The target, a fibronectin type-III domain-containing protein from candidate division WOR_3 bacterium SM23_60: MTKTRFLLGFLFVLTVLMACKDPEEFEPDDPYDEEAPAPPVIIRPLPGAVFACGNSKTVFFDWTAVQGGQQYEIQIDTSANFSTDSVYSADNPPTMINLIRYGARTTYYCRIRAGSVYWRTLYTDWSDVRIFYLVREI

The starting binder, a 113-residue nanobody: QVQLQESGGGLVQAGGSLRLSCAASGNISSILAMGWYRQAPGKEREFVAAIKRNGRTNYADSVKGRFTISRDNAKNTVYLQMNSLKPEDTAVYYCASFPEKYWGQGTQVTVSS

Predicted complex (target, then binder):
């Protein structure tokens, strides 16, 4: 083994001289124990968006991609406390979801989180809640 | 399609132990991790523990040192051994798959003081 060959070939980037005397050297982290990053941020629907429609509307959802995310969960409910377990999945932003209008005006609440097998908790926290409305068209 | 069946819940006194089981069936080849979650009345479902395909385990801080997640690959079953139980551990416990999210029906754990 020669230091000249190391410098020319970059073969020993992680090895030998740096490892022996420096207590500050770190082994690579286990990729399955990462801290989950910040949640995605909802881009669409815009805050307070109003959609005029008949009995239903296909709503476009878009959000910021999370680095390392493998899938996303979208929870959508007419109740602000998300009392149902209605969760939609998407591999990537964006997605479209068909939603029902109840009566003249339906208030919807939604939130999104990212998931990855590499994160300690599997998921980020939920995003901030987004509110939007479906209204009867006239 | 994956089906998950929890069992092993019940009533136990504080300081006691329970072992929960989660049997998986169906098209399980795509499962990368199995997790345990719990939901106390009036609270959101919270992470408890996960076991990943490579054997890596992770725990919520509130259960570290008391709970152990394990797996029997021959039976396609994940276990949650719960020791030194506290009244604060009272909840419905759910198992779930990752990345395709399937839930079991839940099993009640009640820890009396």
């Amino acid at each position: 083994m020669t230091k000249t060959r190391f410098l020319l070939g970059f073969l020993f980037v992680l090895t030998v001289l740096m490892a022996c005397k420096d207590p500050e050297e770190f082994e690579p982290d286990d990729p399955y124990d990462e801290e989950a990053p910040a949640p995605p941020v909802i881009i669409r629907p815009l805050p307070g968006a109003v959609f005029a429609c008949g009995n239903s509307k296909t709503v476009f959802f878009d959000w910021t991609a999370v680095q390392g995310g493998q899938q996303y969960e979208i929870q959508i409910d007419t109740s602000a406390n998300f009392s149902t377990d209605s969760v939609y999945s998407a591999d990537n932003p964006p997605t479209m979801i068909n939603l029902i209008r109840y009566g003249a005006r339906t208030t919807y609440y939604c939130r999104i989180r990212a998931g990855s097998v590499y994160w300690r908790t599997l998921y980020t926290d939920w995003s901030d809640v987004r509110i939007f409305y479906l209204v009867r068209e006239i | 399609q994956v089906q998950l069946q929890e069992s092993g819940g019940g009533l136990v006194q504080a300081g006691g132990s329970l072992r929960l089981s989660c049997a998986a069936s169906g098209n399980i080849s795509s499962i990368l991790a199995m997790g345990w979650y719990r939901q106390a009345p009036g609270k959101e479902r919270e992470f408890v523990a996960a076991i990943k395909r490579n054997g890596r385990t992770n725990y919520a801080d509130s259960v570290k040192g008391r709970f152990t997640i394990s797996r029997d690959n021959a039976k396609n079953t994940v276990y949650l051994q719960m020791n030194s139980l506290k009244p604060e551990d009272t909840a419905v416990y759910y198992c779930a798959s990752f990345p395709e999210k399937y839930w079991g029906q839940g099993t009640q754990v009640t820890v009396s003081s």

The site combined a loop region of the target, from Val117 to Tyr123, with neighboring strands and an acidic stretch around Asp30 and Tyr32. The nanobody met it with all three CDRs and part of its framework, where Glu44 and Arg45 formed salt bridges with the target's Arg111 and Asp85. Residues are numbered sequentially along each chain, not by an antibody scheme. All structures and changes in binding described here were computed, and none was measured.

The first design carried N58T in CDR2 and came out ahead in the prediction. The binder's Asn58 had hydrogen-bonded to the target's Asp33 and rested against Arg120. Threonine lay against both and hydrogen-bonded to the backbone of Arg120 instead. Its compact, β-branched side chain may have fitted this surface better, even though the binder's Lys64 now approached the like-charged Arg120. The Thr58 design became the parent sequence.

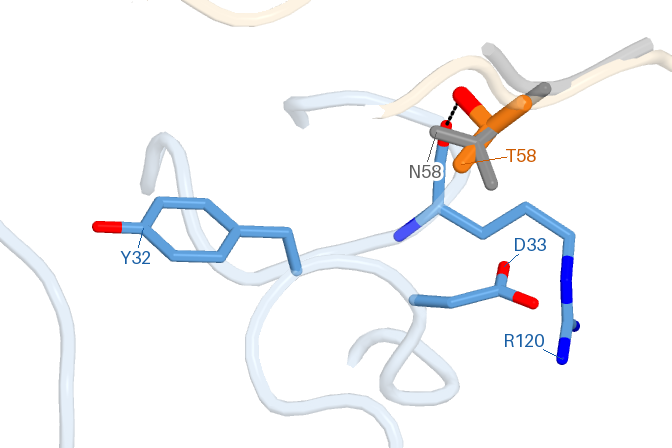
N58T beside the target's Tyr32, Asp33 and Arg120, with the old side chain in gray, the new one in orange and target residues in blue. The close-ups each come from a single predicted structure, whose polar contacts are dashed; the discussion ignores those that don't recur across predictions.

F98W, in CDR3, brought a large predicted loss. The binder's Phe98 had nestled among the target's Gln71, Gly115, Ser116, Val117, Leu122 and Tyr123. With tryptophan the complex could not be modeled reliably, so its contacts are unknown, but the larger indole may have exceeded the space available.

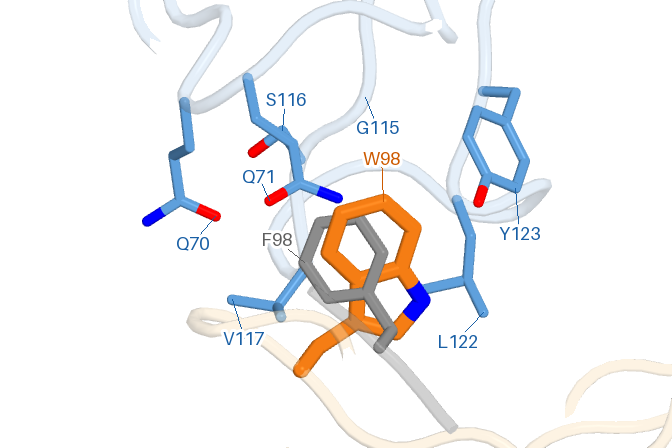
F98W among the target's Gln71, Val117, Leu122 and Tyr123.

The neighboring mutation P99G was computed to be strongly unfavorable. Pro99 had lain against the target's Gln71 and hydrogen-bonded to it through the backbone, whereas the glycine backbone bonded to Tyr123. The binder's Lys101 also lost its salt bridge with Glu73, and Lys52 its contact with Val117. Proline restricts the backbone and glycine frees it, so the ring probably held CDR3 in a shape that supported these interactions.

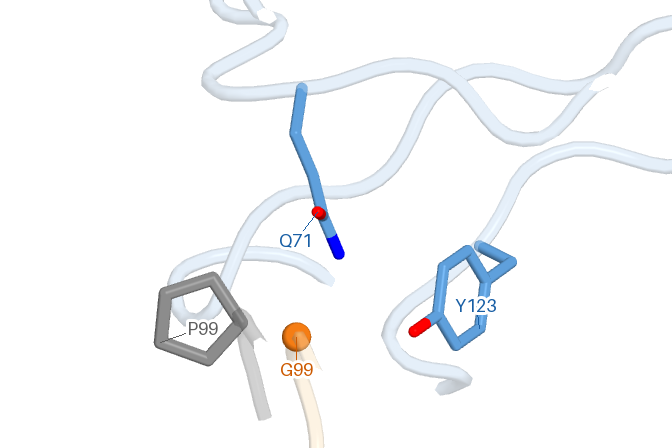
P99G with the target's Gln71 and Tyr123.

With F98Y, the design ranked lower than the parent sequence. Tyrosine kept most of the phenylalanine's packing and added hydrogen bonds to the target's Gln70 and the backbone of Gly115, Ser116 and Val117. However, it no longer rested on Gln71, and the binder's Leu32 lost touch with Val117. The new bonds may not have repaid the disturbed packing and the cost of stripping water from a hydroxyl.

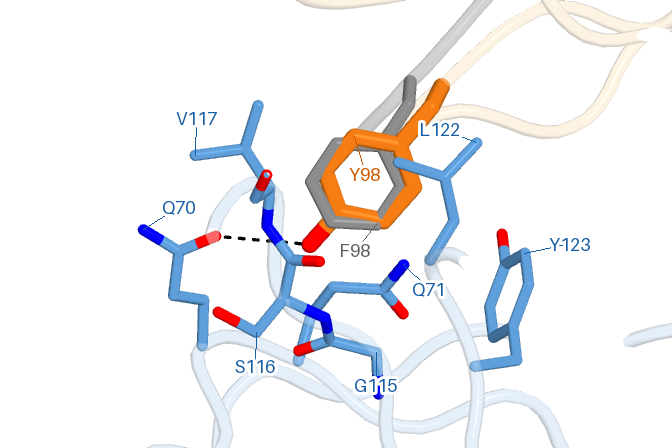
F98Y with the target's Gln70, Gln71, Gly115, Ser116 and Val117.

F98L was predicted to be highly deleterious, and no dependable binding geometry emerged. Leucine is hydrophobic, but it lacks the broad, flat face that phenylalanine had spread between the target's Gln71 and Tyr123. Shape therefore seemed to matter here as well as nonpolar character.

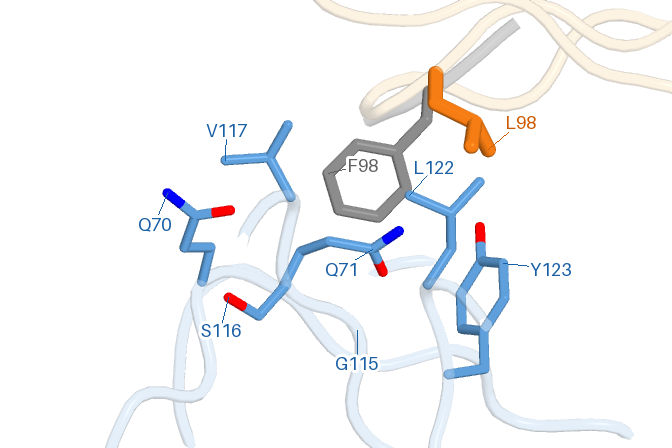
F98L laid onto the parent sequence's pose, near the target's Gln71, Val117, Leu122 and Tyr123.

In CDR1, L32Y fell far behind in the prediction. The binder's Leu32 had made a simple hydrophobic contact with the target's Val117. The tyrosine design could not be placed with any certainty; a long, rigid ring with a polar tip may have been a poor match for that contact.

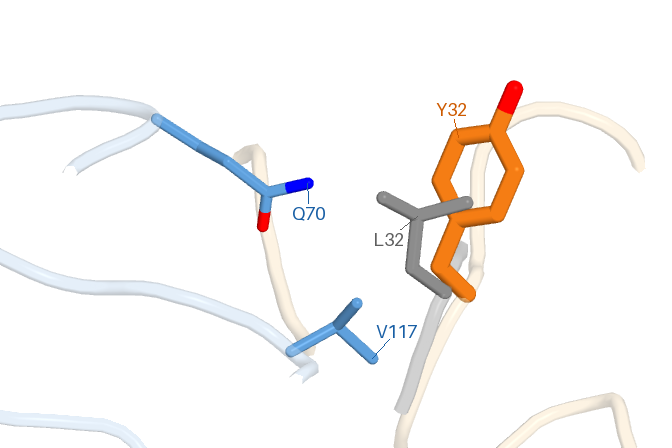
L32Y laid onto the parent sequence's pose, beside the target's Gln70 and Val117.

L32F also produced a large predicted loss and left the arrangement of the complex in doubt. Since phenylalanine has no hydroxyl, polarity alone could not account for both aromatic results. Neither ring appeared able to stand in for leucine against the target's Val117.

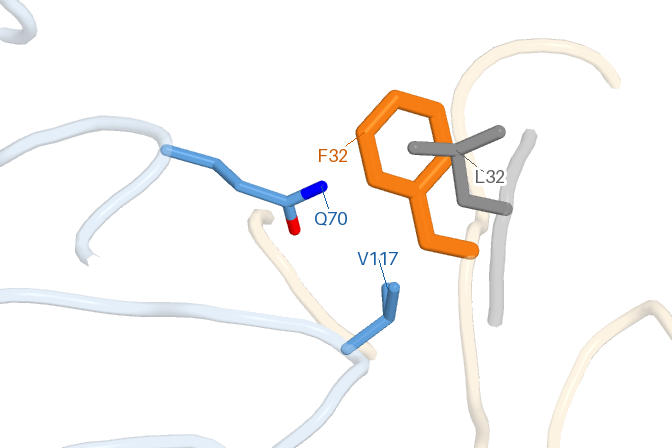
L32F near the target's Gln70 and Val117.

The CDR2 mutation R56I was computed to be unfavorable. Arg56 had formed a salt bridge with the target's Asp30 and lain along Tyr32, and isoleucine kept only the tyrosine contact. Elsewhere, the binder's Tyr37 gained a hydrogen bond to the backbone of Thr121, while Glu44 lost its salt bridge with Arg111. A positive charge plausibly suited this acidic stretch, although the distant changes may have contributed.

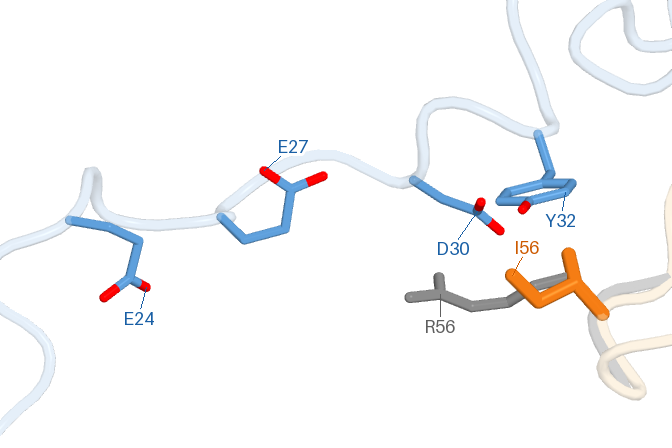
R56I with the target's Glu24, Glu27, Asp30 and Tyr32.

L32I ranked far lower than the parent sequence, with no trustworthy model of the complex. Isoleucine matches leucine in size and hydrophobicity but branches closer to the backbone. The contact with the target's Val117, or the conformation of CDR1 itself, may have depended on leucine's particular shape.

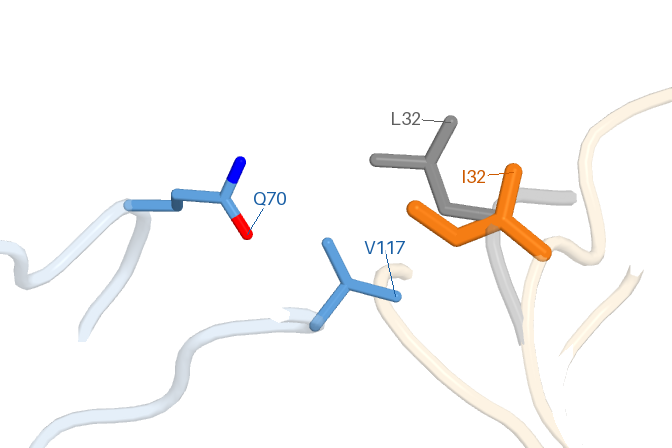
L32I next to the target's Gln70 and Val117.

F98A was predicted to be severely deleterious and gave no well-defined complex. A methyl group could hardly replace a ring that had touched the target's Val117, Leu122, Tyr123 and their neighbors. Together, the variants at this position suggested a space fitted to a six-membered aromatic ring, preferably without a hydroxyl.

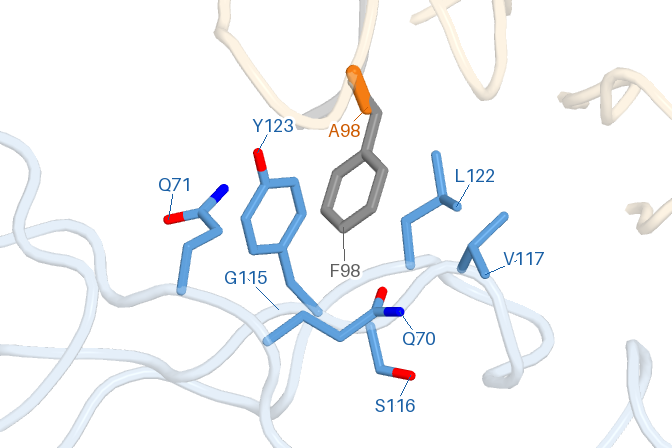
F98A laid onto the parent sequence's pose, with the target's Gln71, Val117, Leu122 and Tyr123.

For N54L, in CDR2, the predicted loss was large. The binder's Asn54 had rested on the target's Tyr32, a contact that leucine might have been expected to keep, yet the binding mode became uncertain. The original contact does not explain this result.

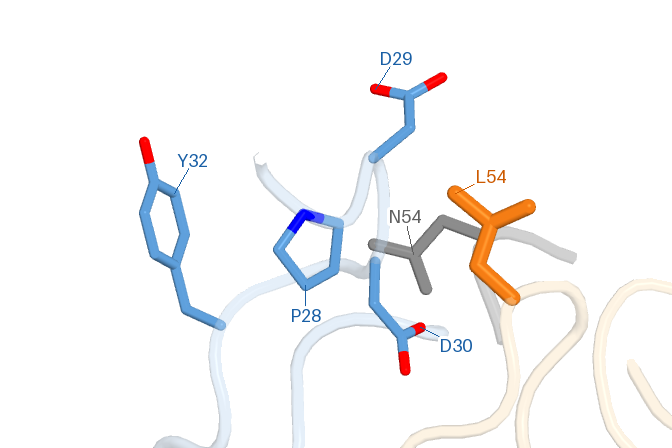
N54L near the target's Pro28, Asp29, Asp30 and Tyr32.

L32S came out far behind in the prediction, again without a reliable structure. Small and polar, serine offered little surface to the target's Val117. Larger, smaller and isomeric replacements had now all fared poorly, pointing to a close steric requirement for leucine.

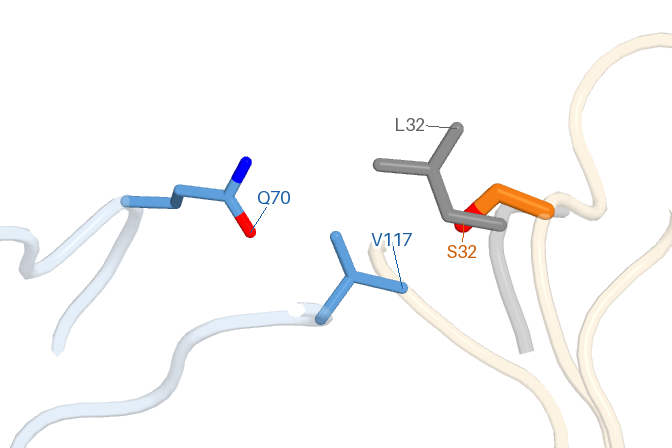
L32S laid onto the parent sequence's pose, alongside the target's Gln70 and Val117.

K52N, in CDR2, was computed to be very unfavorable. The binder's Lys52 had hydrogen-bonded to the backbone of the target's Tyr32, Val117 and Trp119 while packing against Tyr32, Val117 and Leu122, thereby bridging separate stretches of the chain. The asparagine design could not be positioned convincingly. Its short, neutral side chain probably could not reach the carbonyls that had received lysine's ammonium group.

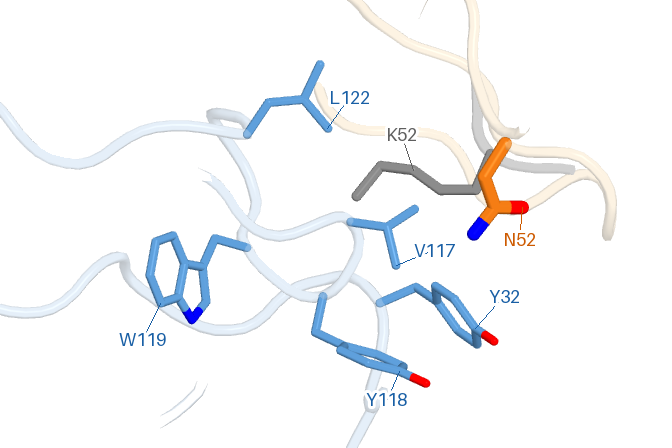
K52N laid onto the parent sequence's pose, with the target's Tyr32, Val117, Trp119 and Leu122.

N54D ranked much lower than the parent sequence. Aspartate only grazed the target's Tyr32, and the binder's Lys52 lost contact with Val117, although Lys101 gained packing against Glu73. A negative charge may have been unwelcome near the acidic stretch, but that would not explain the leucine result. Both suggest that the neutral, polar amide mattered, perhaps in shaping CDR2.

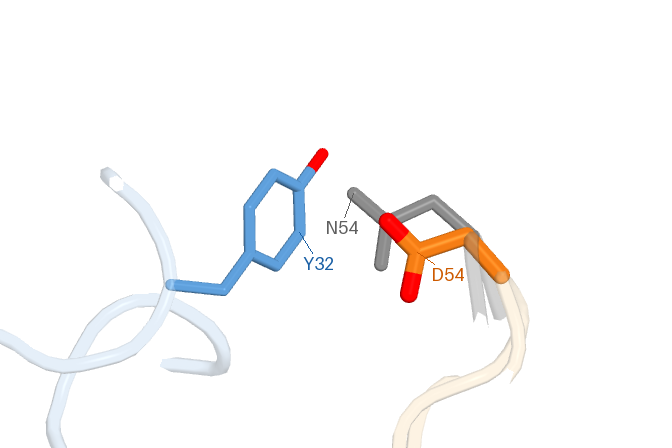
N54D beside the target's Tyr32.

T58V, in CDR2, gave a predicted gain. Replacing threonine's hydroxyl with a methyl group traded the contacts with the target's Asp33 and Arg120, hydrogen bond included, for packing against Thr121, and the nanobody shifted on the target. Its Tyr37 now packed against and hydrogen-bonded to Tyr123, and its Gln39 bonded to the backbone of Ser83. Meanwhile, its Ala33 and Ala50 left Leu122, and Phe47 left Thr121. Both replacements at position 58 were compact and β-branched, which may suit the site, though valine's advantage could lie in the rearranged interface as a whole. This mutation was kept.

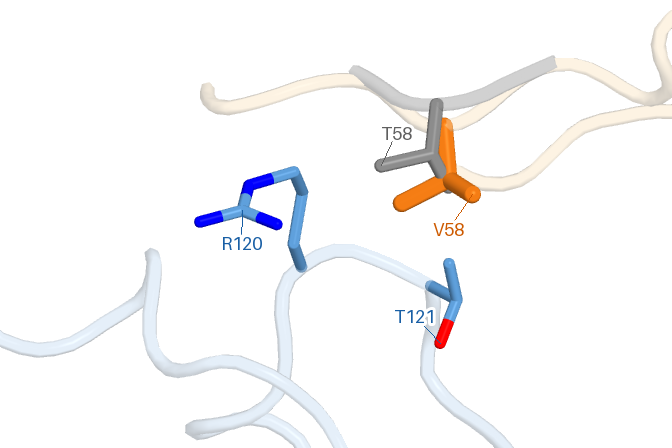
T58V with the target's Arg120 and Thr121, the old binder laid onto the new pose.

The Val58 design was the best overall. It differed from the start only by N58V, ranked far higher in predicted binding, and had a confidently modeled interface.

Its sequence: QVQLQESGGGLVQAGGSLRLSCAASGNISSILAMGWYRQAPGKEREFVAAIKRNGRTVYADSVKGRFTISRDNAKNTVYLQMNSLKPEDTAVYYCASFPEKYWGQGTQVTVSS

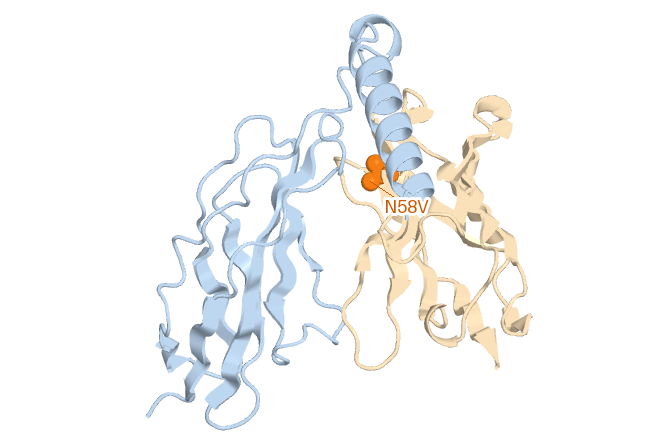
The whole final complex, with the target in pale blue, the binder in pale orange and the side chain that differs from the start as orange spheres.

For this target, the predictions favored a binder fitted closely to the region from Gly115 to Tyr123. That meant phenylalanine at binder position 98, leucine at 32 against Val117, proline at 99 beside Gln71, and a long lysine at 52 to reach the target's backbone. Toward the acidic stretch, they favored a neutral amide at 54 and a positive arginine at 56, and at 58 a small β-branched residue, with valine best. The final model also used the binder's Tyr37, Gln39 and Gly42 for hydrogen bonds and Glu44, Arg45 and Lys101 for salt bridges, though none of these was mutated. The changes to avoid, by the same predictions, were altering the size or shape of residues 32 and 98, loosening the backbone at 99, shortening 52, making 54 hydrophobic or acidic, and removing the charge at 56.